Our target is a phosphopantetheine-containing protein from Chamaesiphon, possibly one domain of a longer chain. Proteins of this family carry their prosthetic group on a conserved serine.

Target: MTGTNDLTVMDTLKAILVGLGIPENTIAQDTLIHAHLGLDSVETVKLSLELKRQLDLDLKLGTRQDLTLAEICQMVVAPSPARSS

The starting design is a 93-residue minibinder.

Starting design: SPPILERIVARLGGETLVIDLDEENFEEQLIEFLQELADELEELGVDDDLIERLLRAIARAVEERRGRPARIFIRFDDETNRFHIEVFDEPPQ

Computed backbone of the complex, before any changes:
Amino acid sequence: MTGTNDLTVMDTLKAILVGLGIPENTIAQDTLIHAHLGLDSVETVKLSLELKRQLDLDLKLGTRQDLTLAEICQMVVAPSPARSS
Amino acid sequence: SPPILERIVARLGGETLVIDLDEENFEEQLIEFLQELADELEELGVDDDLIERLLRAIARAVEERRGRPARIFIRFDDETNRFHIEVFDEPPQ
């Protein structure tokens, strides 16, 4: 087991969203970033900044493709080998 | 390719960021630009509160002009810790 697991990453992700003003009771593993959270463009950018700062995940959230929180967590625990920052 | 609705130019110290927003991909392009802008401001050491205020001012200016061709110029002045946003109407083409 690594020192970081899905539950730890998920807890961090939930804390980031709560810090953006998202009620904790609306946050679940199958929550979609675009369809369910209703973030405006600035909140979306702030989320991308916090993912980079706290989880070292450089994720572009401006795409039309939607992601669940579980999918984001998997990106953190299974990093790509050939990534530019 | 879709027609260009707005052009945004941001001058940040020695860097210049430019994007053309089209009608088809407007929201995606705006978010991508704001994300790049925020990354640059963070590298310049601008504090998070000021970064957020700038992003919101840009988003507001862009949304108020949506559907009208325009050029939007942003300049960050590190001596005063202020940003300036200027909007110019694009002549019809």

It lays two helices against the target. On helix 1, the binder's Ile31 sits against target Ser41, Thr44 and Gly62. Gln35 rests on Val45 and Ser48 and hydrogen-bonds to the backbone of Leu59, while Ala38 touches Leu49. Glu28 pairs with Arg64, and Glu42 with Arg53. On helix 2, Asp48 also pairs with Arg53, Glu52 with Lys46, and Arg56 with Asp40, while Leu55 covers Val42 and Val45. Just before helix 1, the backbone of Glu24 hydrogen-bonds to Arg64.

Structures and binding effects alike are a prediction model's reasonable guesses; nothing here is measured.

## Design 1: L30A/A38L

This helix 1 pair is computed to be strongly unfavorable, so the starting design remains the running best. Leu30 only grazes target Ser41, and Ala38 sits on Leu49. The model finds no placement it trusts for the new pair, so there are no new contacts to read. Perhaps the larger leucine crowds the surface near Leu49, but the two substitutions can't be separated.

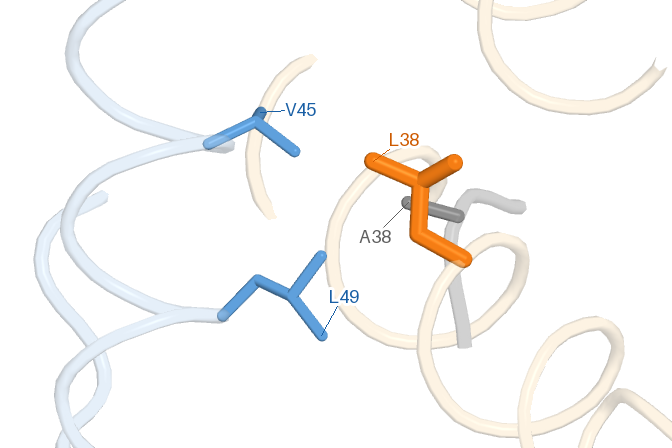
Close-up of A38L, with the old side chain in gray, the new one in orange and target residues Val45 and Leu49 in blue. Here and below, any dashes link polar atoms that lie close in one sampled model; only those that persist from model to model count as bonds in the text.

## Design 2: I31P

Predicted affinity is lower, and Ile31 stays. This residue sits in helix 1, against target Ser41, Thr44 and Gly62. With proline, the model no longer gives a reliable pose. A likely reason is that proline disfavors the middle of a helix, so the change may disturb more than one side chain.

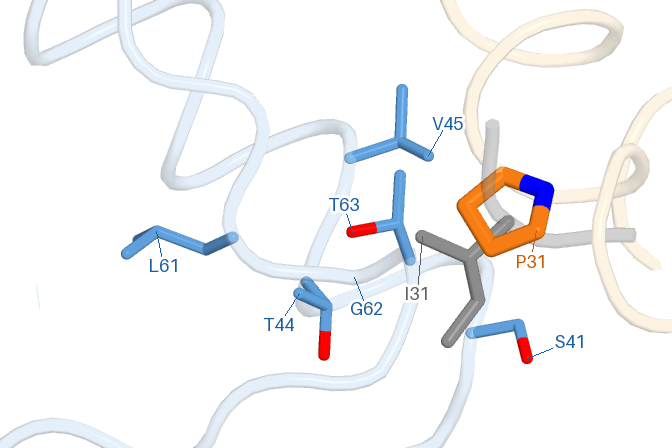
Close-up of I31P near target residues Ser41, Thr44, Val45, Leu61, Gly62 and Thr63.

## Design 3: R56L

The modelled interaction gets weaker, and Arg56 is kept. On helix 2, Arg56 pairs with target Asp40 and lies on Val42. Leu56 still covers Val42 and adds Lys46, but an uncharged side chain can't pair with Asp40, which probably costs binding. The binder's Glu42 and Asp48 also lose their salt bridges to Arg53 in this model.

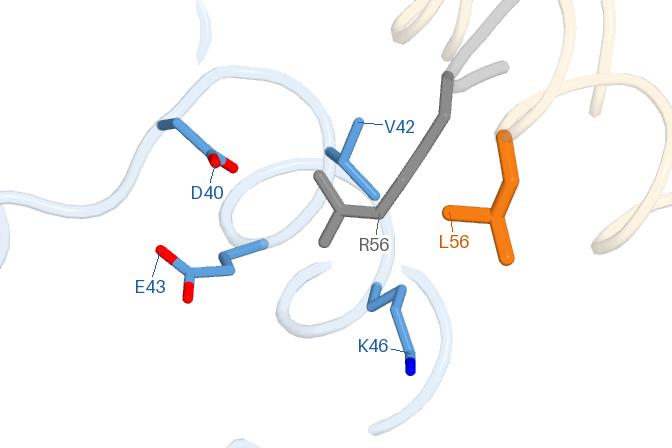
Close-up of R56L near target residues Asp40, Val42, Glu43 and Lys46.

## Design 4: L34K/L55F

This one ranks far lower, and neither substitution is carried forward. Leu34, on helix 1, lightly touches target Ser41 and Val45; Leu55, on helix 2, packs against Val42 and Val45. The variant has no dependable pose. Lysine brings charge to a greasy patch and phenylalanine brings bulk, so either could plausibly hurt.

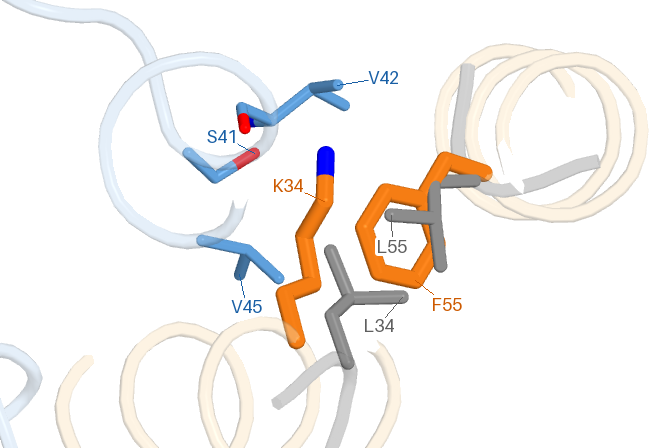
Close-up of L55F and L34K, laid onto the earlier design's pose, near target residues Ser41, Val42 and Val45.

## Design 5: N25G/F26L

Predicted binding is essentially unchanged, and the running best stays as it is. Asn25, in the loop before helix 1, makes only slight contact with target Arg64, and Gly25 loses even that. Position 26 has no lasting contact with the target before or after. With so little at stake in the interface, a flat result is unsurprising.

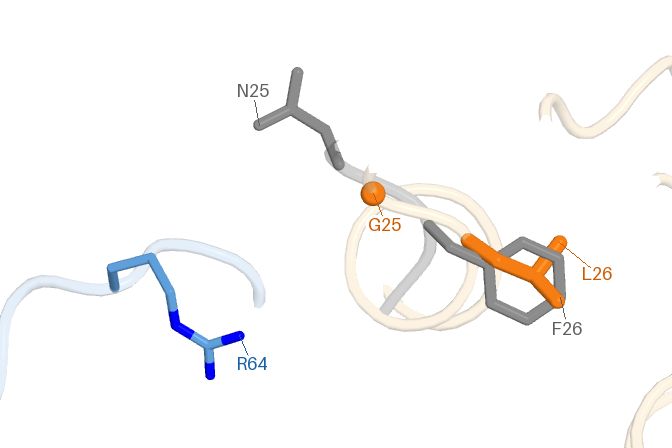
Close-up of N25G and F26L near target residue Arg64.

## Design 6: I51M

Predicted affinity is higher, and Met51 joins the running best. Ile51, on helix 2, has no lasting target contact, whereas Met51 just reaches target Leu49. Methionine's longer, flexible side chain may explain that reach. Elsewhere the binder's Leu30 now rests on Ser41, while Leu55 gives up Val45 and keeps Val42.

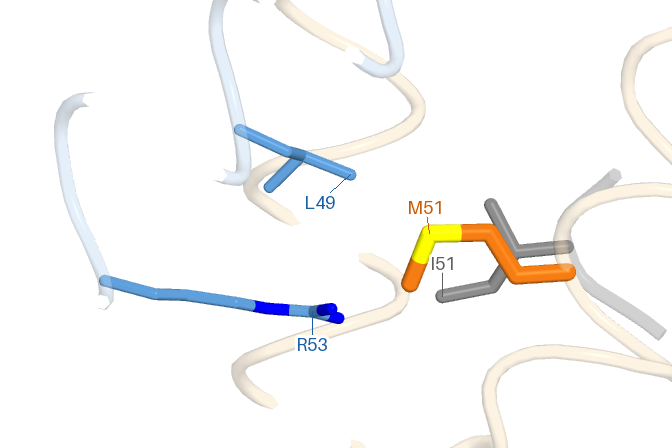
Close-up of I51M near target residues Leu49 and Arg53.

## Design 7: I31V/E42D

The pair leaves predicted binding about where it was, so neither substitution is kept. Val31 holds on to target Ser41 and Gly62 but loses Thr44, as a smaller side chain might. Asp42 keeps the salt bridge to Arg53 and also touches Leu49, a contact that Ala38 gives up. Both substitutions preserve the character of the original side chain, which fits the small net effect.

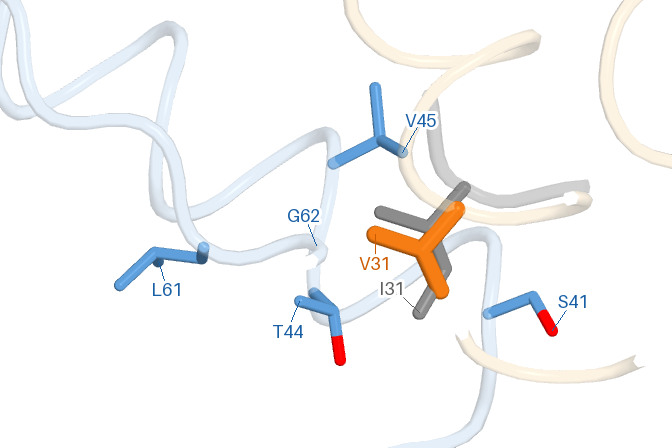
Close-up of I31V near target residues Ser41, Thr44, Val45, Leu61 and Gly62.

## Design 8: E6V/V18A

This pair is computed to be favorable, and both substitutions enter the running best. Position 6 lies in the binder's first strand and position 18 in its second, and neither has a lasting contact with the target in either version. The one listed change is a loss, Leu30's contact with Ser41. The contacts therefore don't explain the gain, and we can't say which substitution brings it.

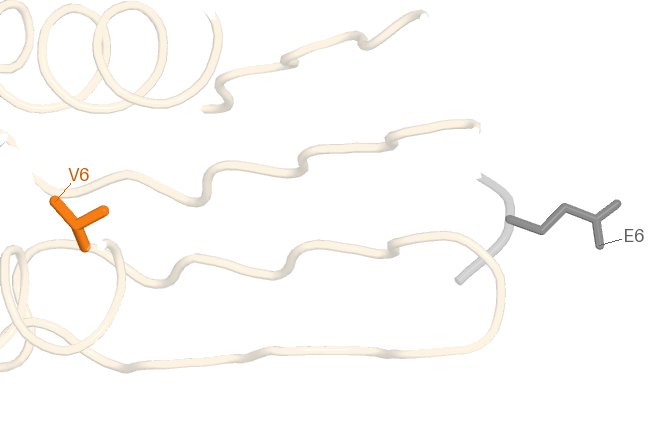
Close-up of E6V, with the old binder laid onto the new pose and no target residue close enough to be drawn.

## Design 9: E27R/L55I

Predicted binding is reduced, and the running best keeps Glu27 and Leu55. Arg27, on helix 1, gains a hydrogen bond to the backbone of target Leu39, and Ile55 still covers Val42. But Glu28 loses its hydrogen bond to the backbone of Arg64, Gln35 leaves Val45, and Arg56 no longer pairs with Asp40. These losses probably outweigh the gain, though the pair doesn't show which substitution causes them.

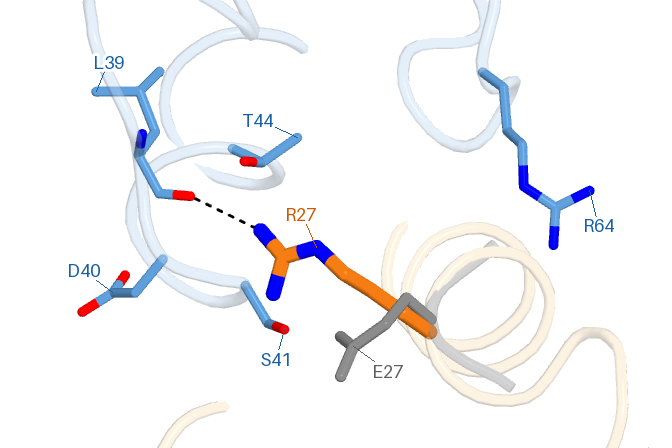
Close-up of E27R near target residues Leu39, Asp40, Ser41, Thr44 and Arg64.

## Design 10: E27D/L34E

The modelled interaction gets much weaker, and both substitutions are dropped. Glu27 doesn't touch the target, while Leu34 now packs on target Val45. No trustworthy pose comes back. Glutamate at 34 would place a negative charge beside a greasy valine, a plausible cause, but E27D was changed at the same time.

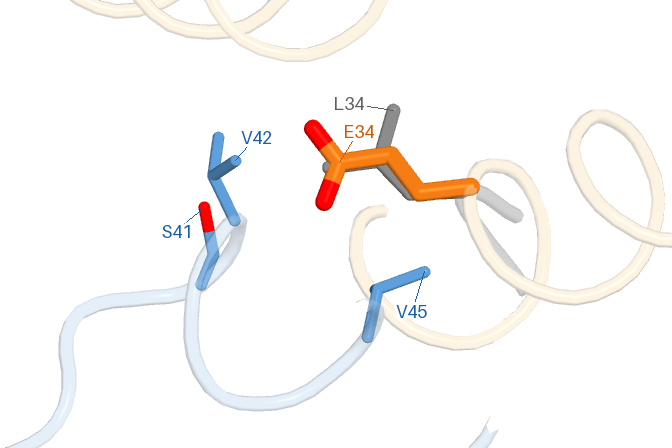
Close-up of L34E near target residues Ser41, Val42 and Val45.

## Design 11: E24A/I31M

This design ranks far lower, so Glu24 and Ile31 stay. Met31 keeps target Ser41 and Thr44 but loses Gly62, and Ala24 loses a faint contact with Arg64. Around them, Glu28 lets go of Gly62 and of the Arg64 backbone, and Gln35 leaves Ser48. Methionine is greasy too, so polarity isn't the issue at 31; its different shape may fit less well.

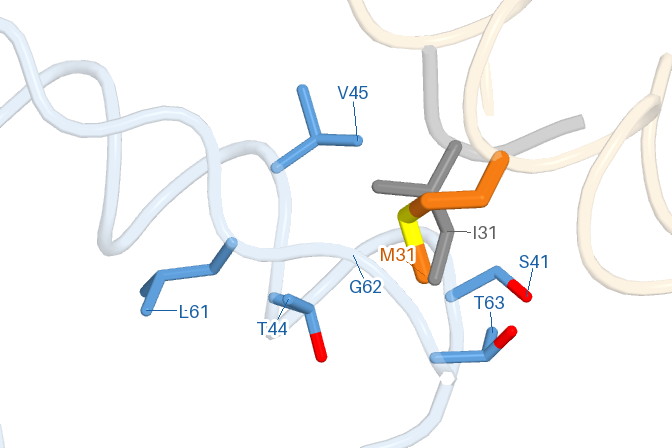
Close-up of I31M near target residues Ser41, Thr44, Val45, Leu61, Gly62 and Thr63.

## Design 12: E28I/I31K

Predicted affinity is much lower, and neither substitution is carried forward. Ile28 keeps target Arg64 but loses Gly62 and the hydrogen bond to Arg64's backbone, which its hydrocarbon side chain can't make. Lys31 still touches Ser41 and Gly62 but not Thr44, and it puts a charge where a greasy side chain had been. Either change could contribute.

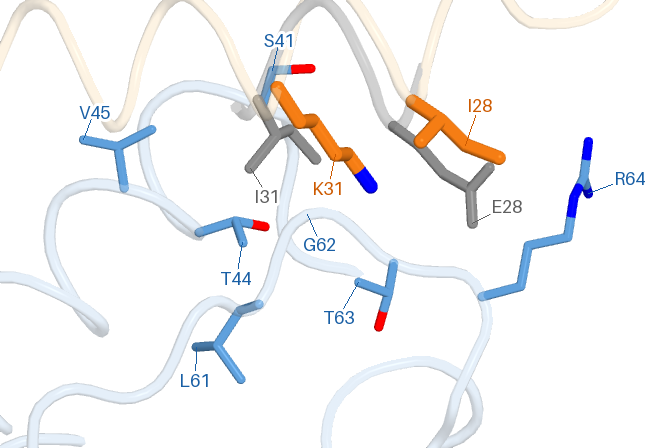
Close-up of I31K and E28I near target residues Ser41, Thr44, Val45, Leu61, Gly62, Thr63 and Arg64.

## Design 13: E27D/M51D

The pair is computed to be strongly unfavorable, and Met51 remains in the running best. Position 27 has no lasting target contact either way. At 51, methionine packs on target Leu49, while aspartate hardly reaches it. A short, charged side chain is a poor partner for leucine, which may account for much of the drop.

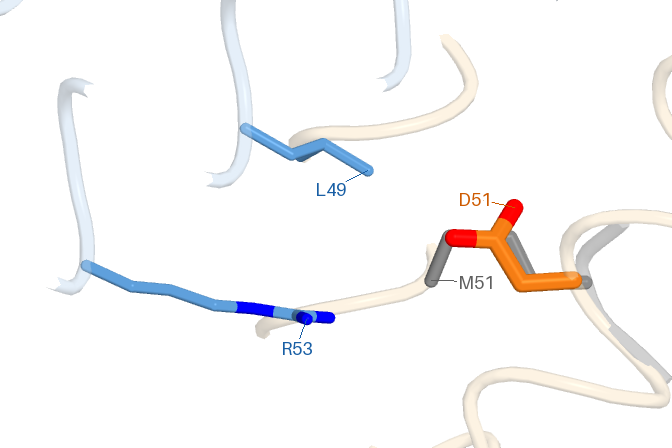
Close-up of M51D near target residues Leu49 and Arg53.

## Design 14: E52W/L55Q

Predicted binding is reduced, and Glu52 and Leu55 stay. Trp52 spreads over target Val42, Val45, Lys46 and Leu49, more surface than glutamate covers, yet it has no charge to pair with Lys46. Gln55 still lies on Val42 but is polar. Hydrogen bonds from Glu28 and Gln35 to the target backbone disappear as well, so more contact at one position doesn't rescue the design.

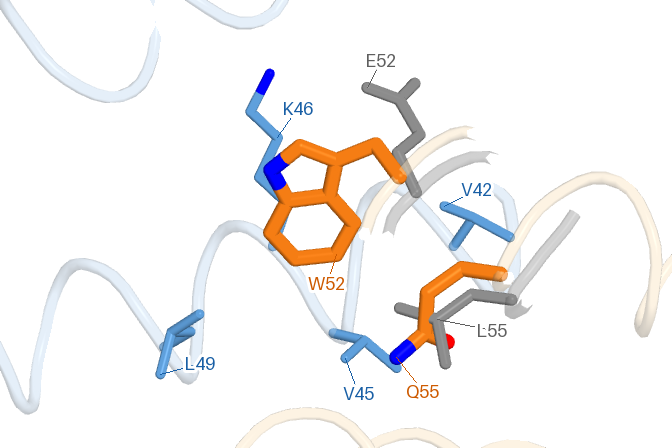
Close-up of E52W and L55Q near target residues Val42, Val45, Lys46 and Leu49.

## Design 15: Q35W

This single substitution ranks lower, and Gln35 stays. Gln35 lies on target Val45 and Ser48 and hydrogen-bonds to Ser48 and to the backbones of Leu59 and Leu61. Trp35 keeps the packing and adds Lys52, but all those hydrogen bonds go. Its large aromatic surface probably doesn't make up for them.

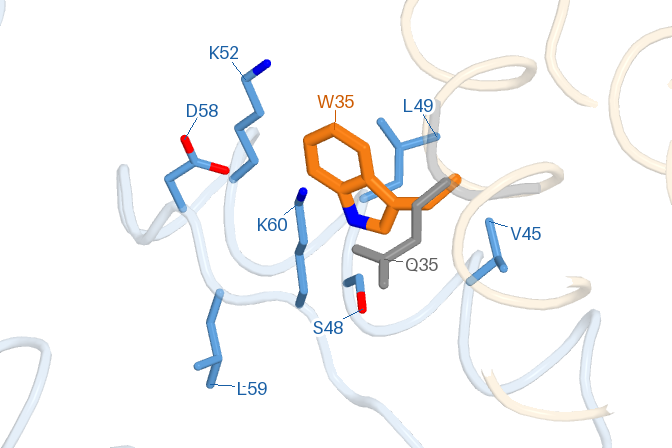
Close-up of Q35W near target residues Val45, Ser48, Leu49, Lys52, Asp58, Leu59 and Lys60.

## Design 16: E52K

The modelled interaction gets much weaker, and Glu52 stays. On helix 2, Glu52 packs on target Lys46 and pairs with its charge. Lys52 has no lasting contact. The likely reason is simple: two positive side chains repel.

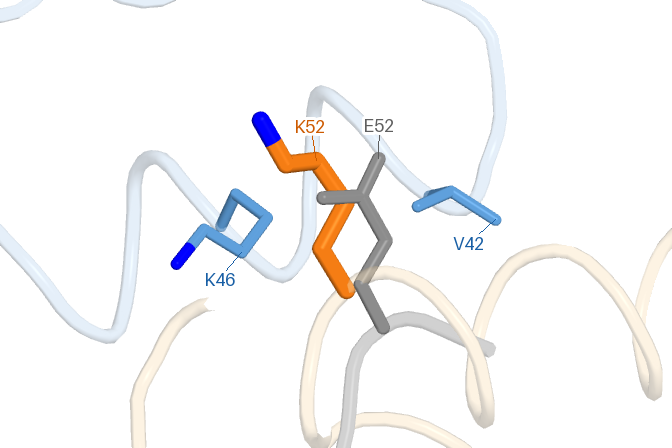
Close-up of E52K near target residues Val42 and Lys46.

## Design 17: E28N/E42D

Predicted binding is improved, and both substitutions join the running best. Asn28 keeps target Gly62 and swaps Arg64 for Thr63, losing the hydrogen bond to Arg64's backbone. Asp42 keeps the salt bridge to Arg53 and adds Leu49. That added contact may help, but E42D came with no clear gain alongside I31V, so the credit stays with the pair.

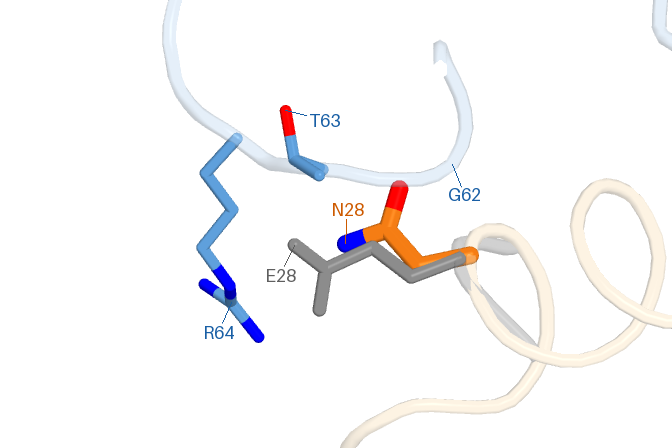
Close-up of E28N near target residues Gly62, Thr63 and Arg64.

## Design 18: Q35R/E52R

Predicted affinity is much lower, and neither arginine is kept. Arg35 still packs on target Val45 and Ser48, bonds to Ser48 and gains a salt bridge with Asp58, but loses the hydrogen bonds to the backbones of Leu59 and Leu61. Arg52 sits near Lys46, positive against positive. That repulsion is a likely contributor, even though the binder's Asp48 now pairs with Lys46.

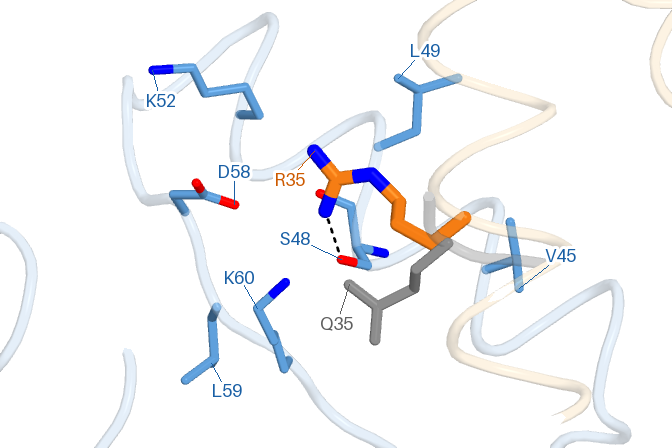
Close-up of Q35R near target residues Val45, Ser48, Leu49, Lys52, Asp58, Leu59 and Lys60.

## Design 19: Q35L/D39Y

This pair ranks lower, and the running best is unchanged. Leu35 keeps target Val45 and Ser48 but can't hydrogen-bond through its side chain. Tyr39 packs on Leu49 and Lys52, replacing aspartate's salt bridge to Lys52, though it also removes a negative charge near Asp58. The lost polar contacts may explain the drop, with the shares unknown.

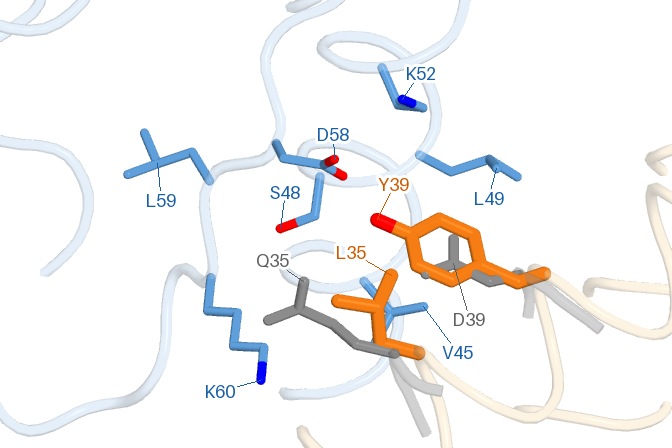
Close-up of Q35L and D39Y near target residues Val45, Ser48, Leu49, Lys52, Asp58, Leu59 and Lys60.

## Where we end up

The overall best is the design from E28N/E42D, which also carries I51M and E6V/V18A. It ranks far above the starting design, and its modelled interface is a confident one.

Final design: SPPILVRIVARLGGETLAIDLDEENFENQLIEFLQELADELDELGVDDDLMERLLRAIARAVEERRGRPARIFIRFDDETNRFHIEVFDEPPQ

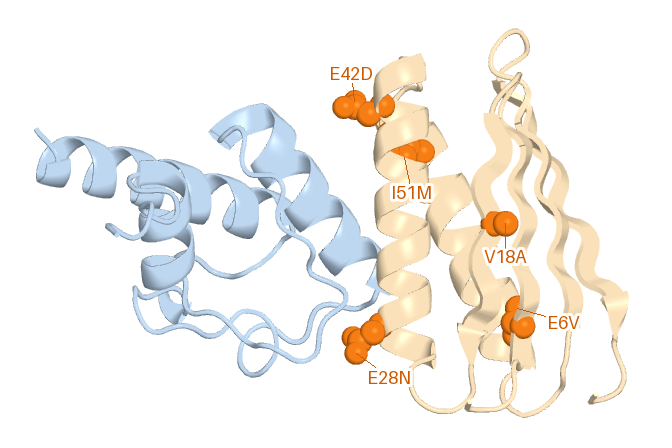
The whole final complex, with the target in pale blue, the binder in pale orange and the side chains that differ from the start as orange spheres.

## What this target wants from a binder

The predictions favor a greasy center with charges matched around it. At binder position 31, facing target Ser41, Thr44 and Gly62, they favor isoleucine. Valine looks tolerable, proline does not, and methionine and lysine appear only in pairs that fall far. Leucine is the safer choice at 34 and 55, beside Val45 and Val42, though every alternative there was tested with a partner. At 51, methionine against Leu49 is predicted to help, while aspartate appears in a pair that does much worse.

Charge should complement the target. Position 52 wants a negative side chain for Lys46; lysine there is clearly disfavored. Position 56 wants arginine for Asp40. An acid at 42 pairs with Arg53, and aspartate serves at least as well as glutamate in the pairs tried.

Position 35 favors glutamine, which packs and hydrogen-bonds at once. Tryptophan alone is predicted to be worse, and the pairs containing arginine or leucine also fall. At 28, asparagine is acceptable within a winning pair, while isoleucine appears in a losing one.

So the things to avoid are positive charge facing Lys46, charge in the greasy center, and extra bulk bought at the price of hydrogen bonds or salt bridges. The gain from E6V/V18A, away from the interface, is a reminder that contacts don't explain everything.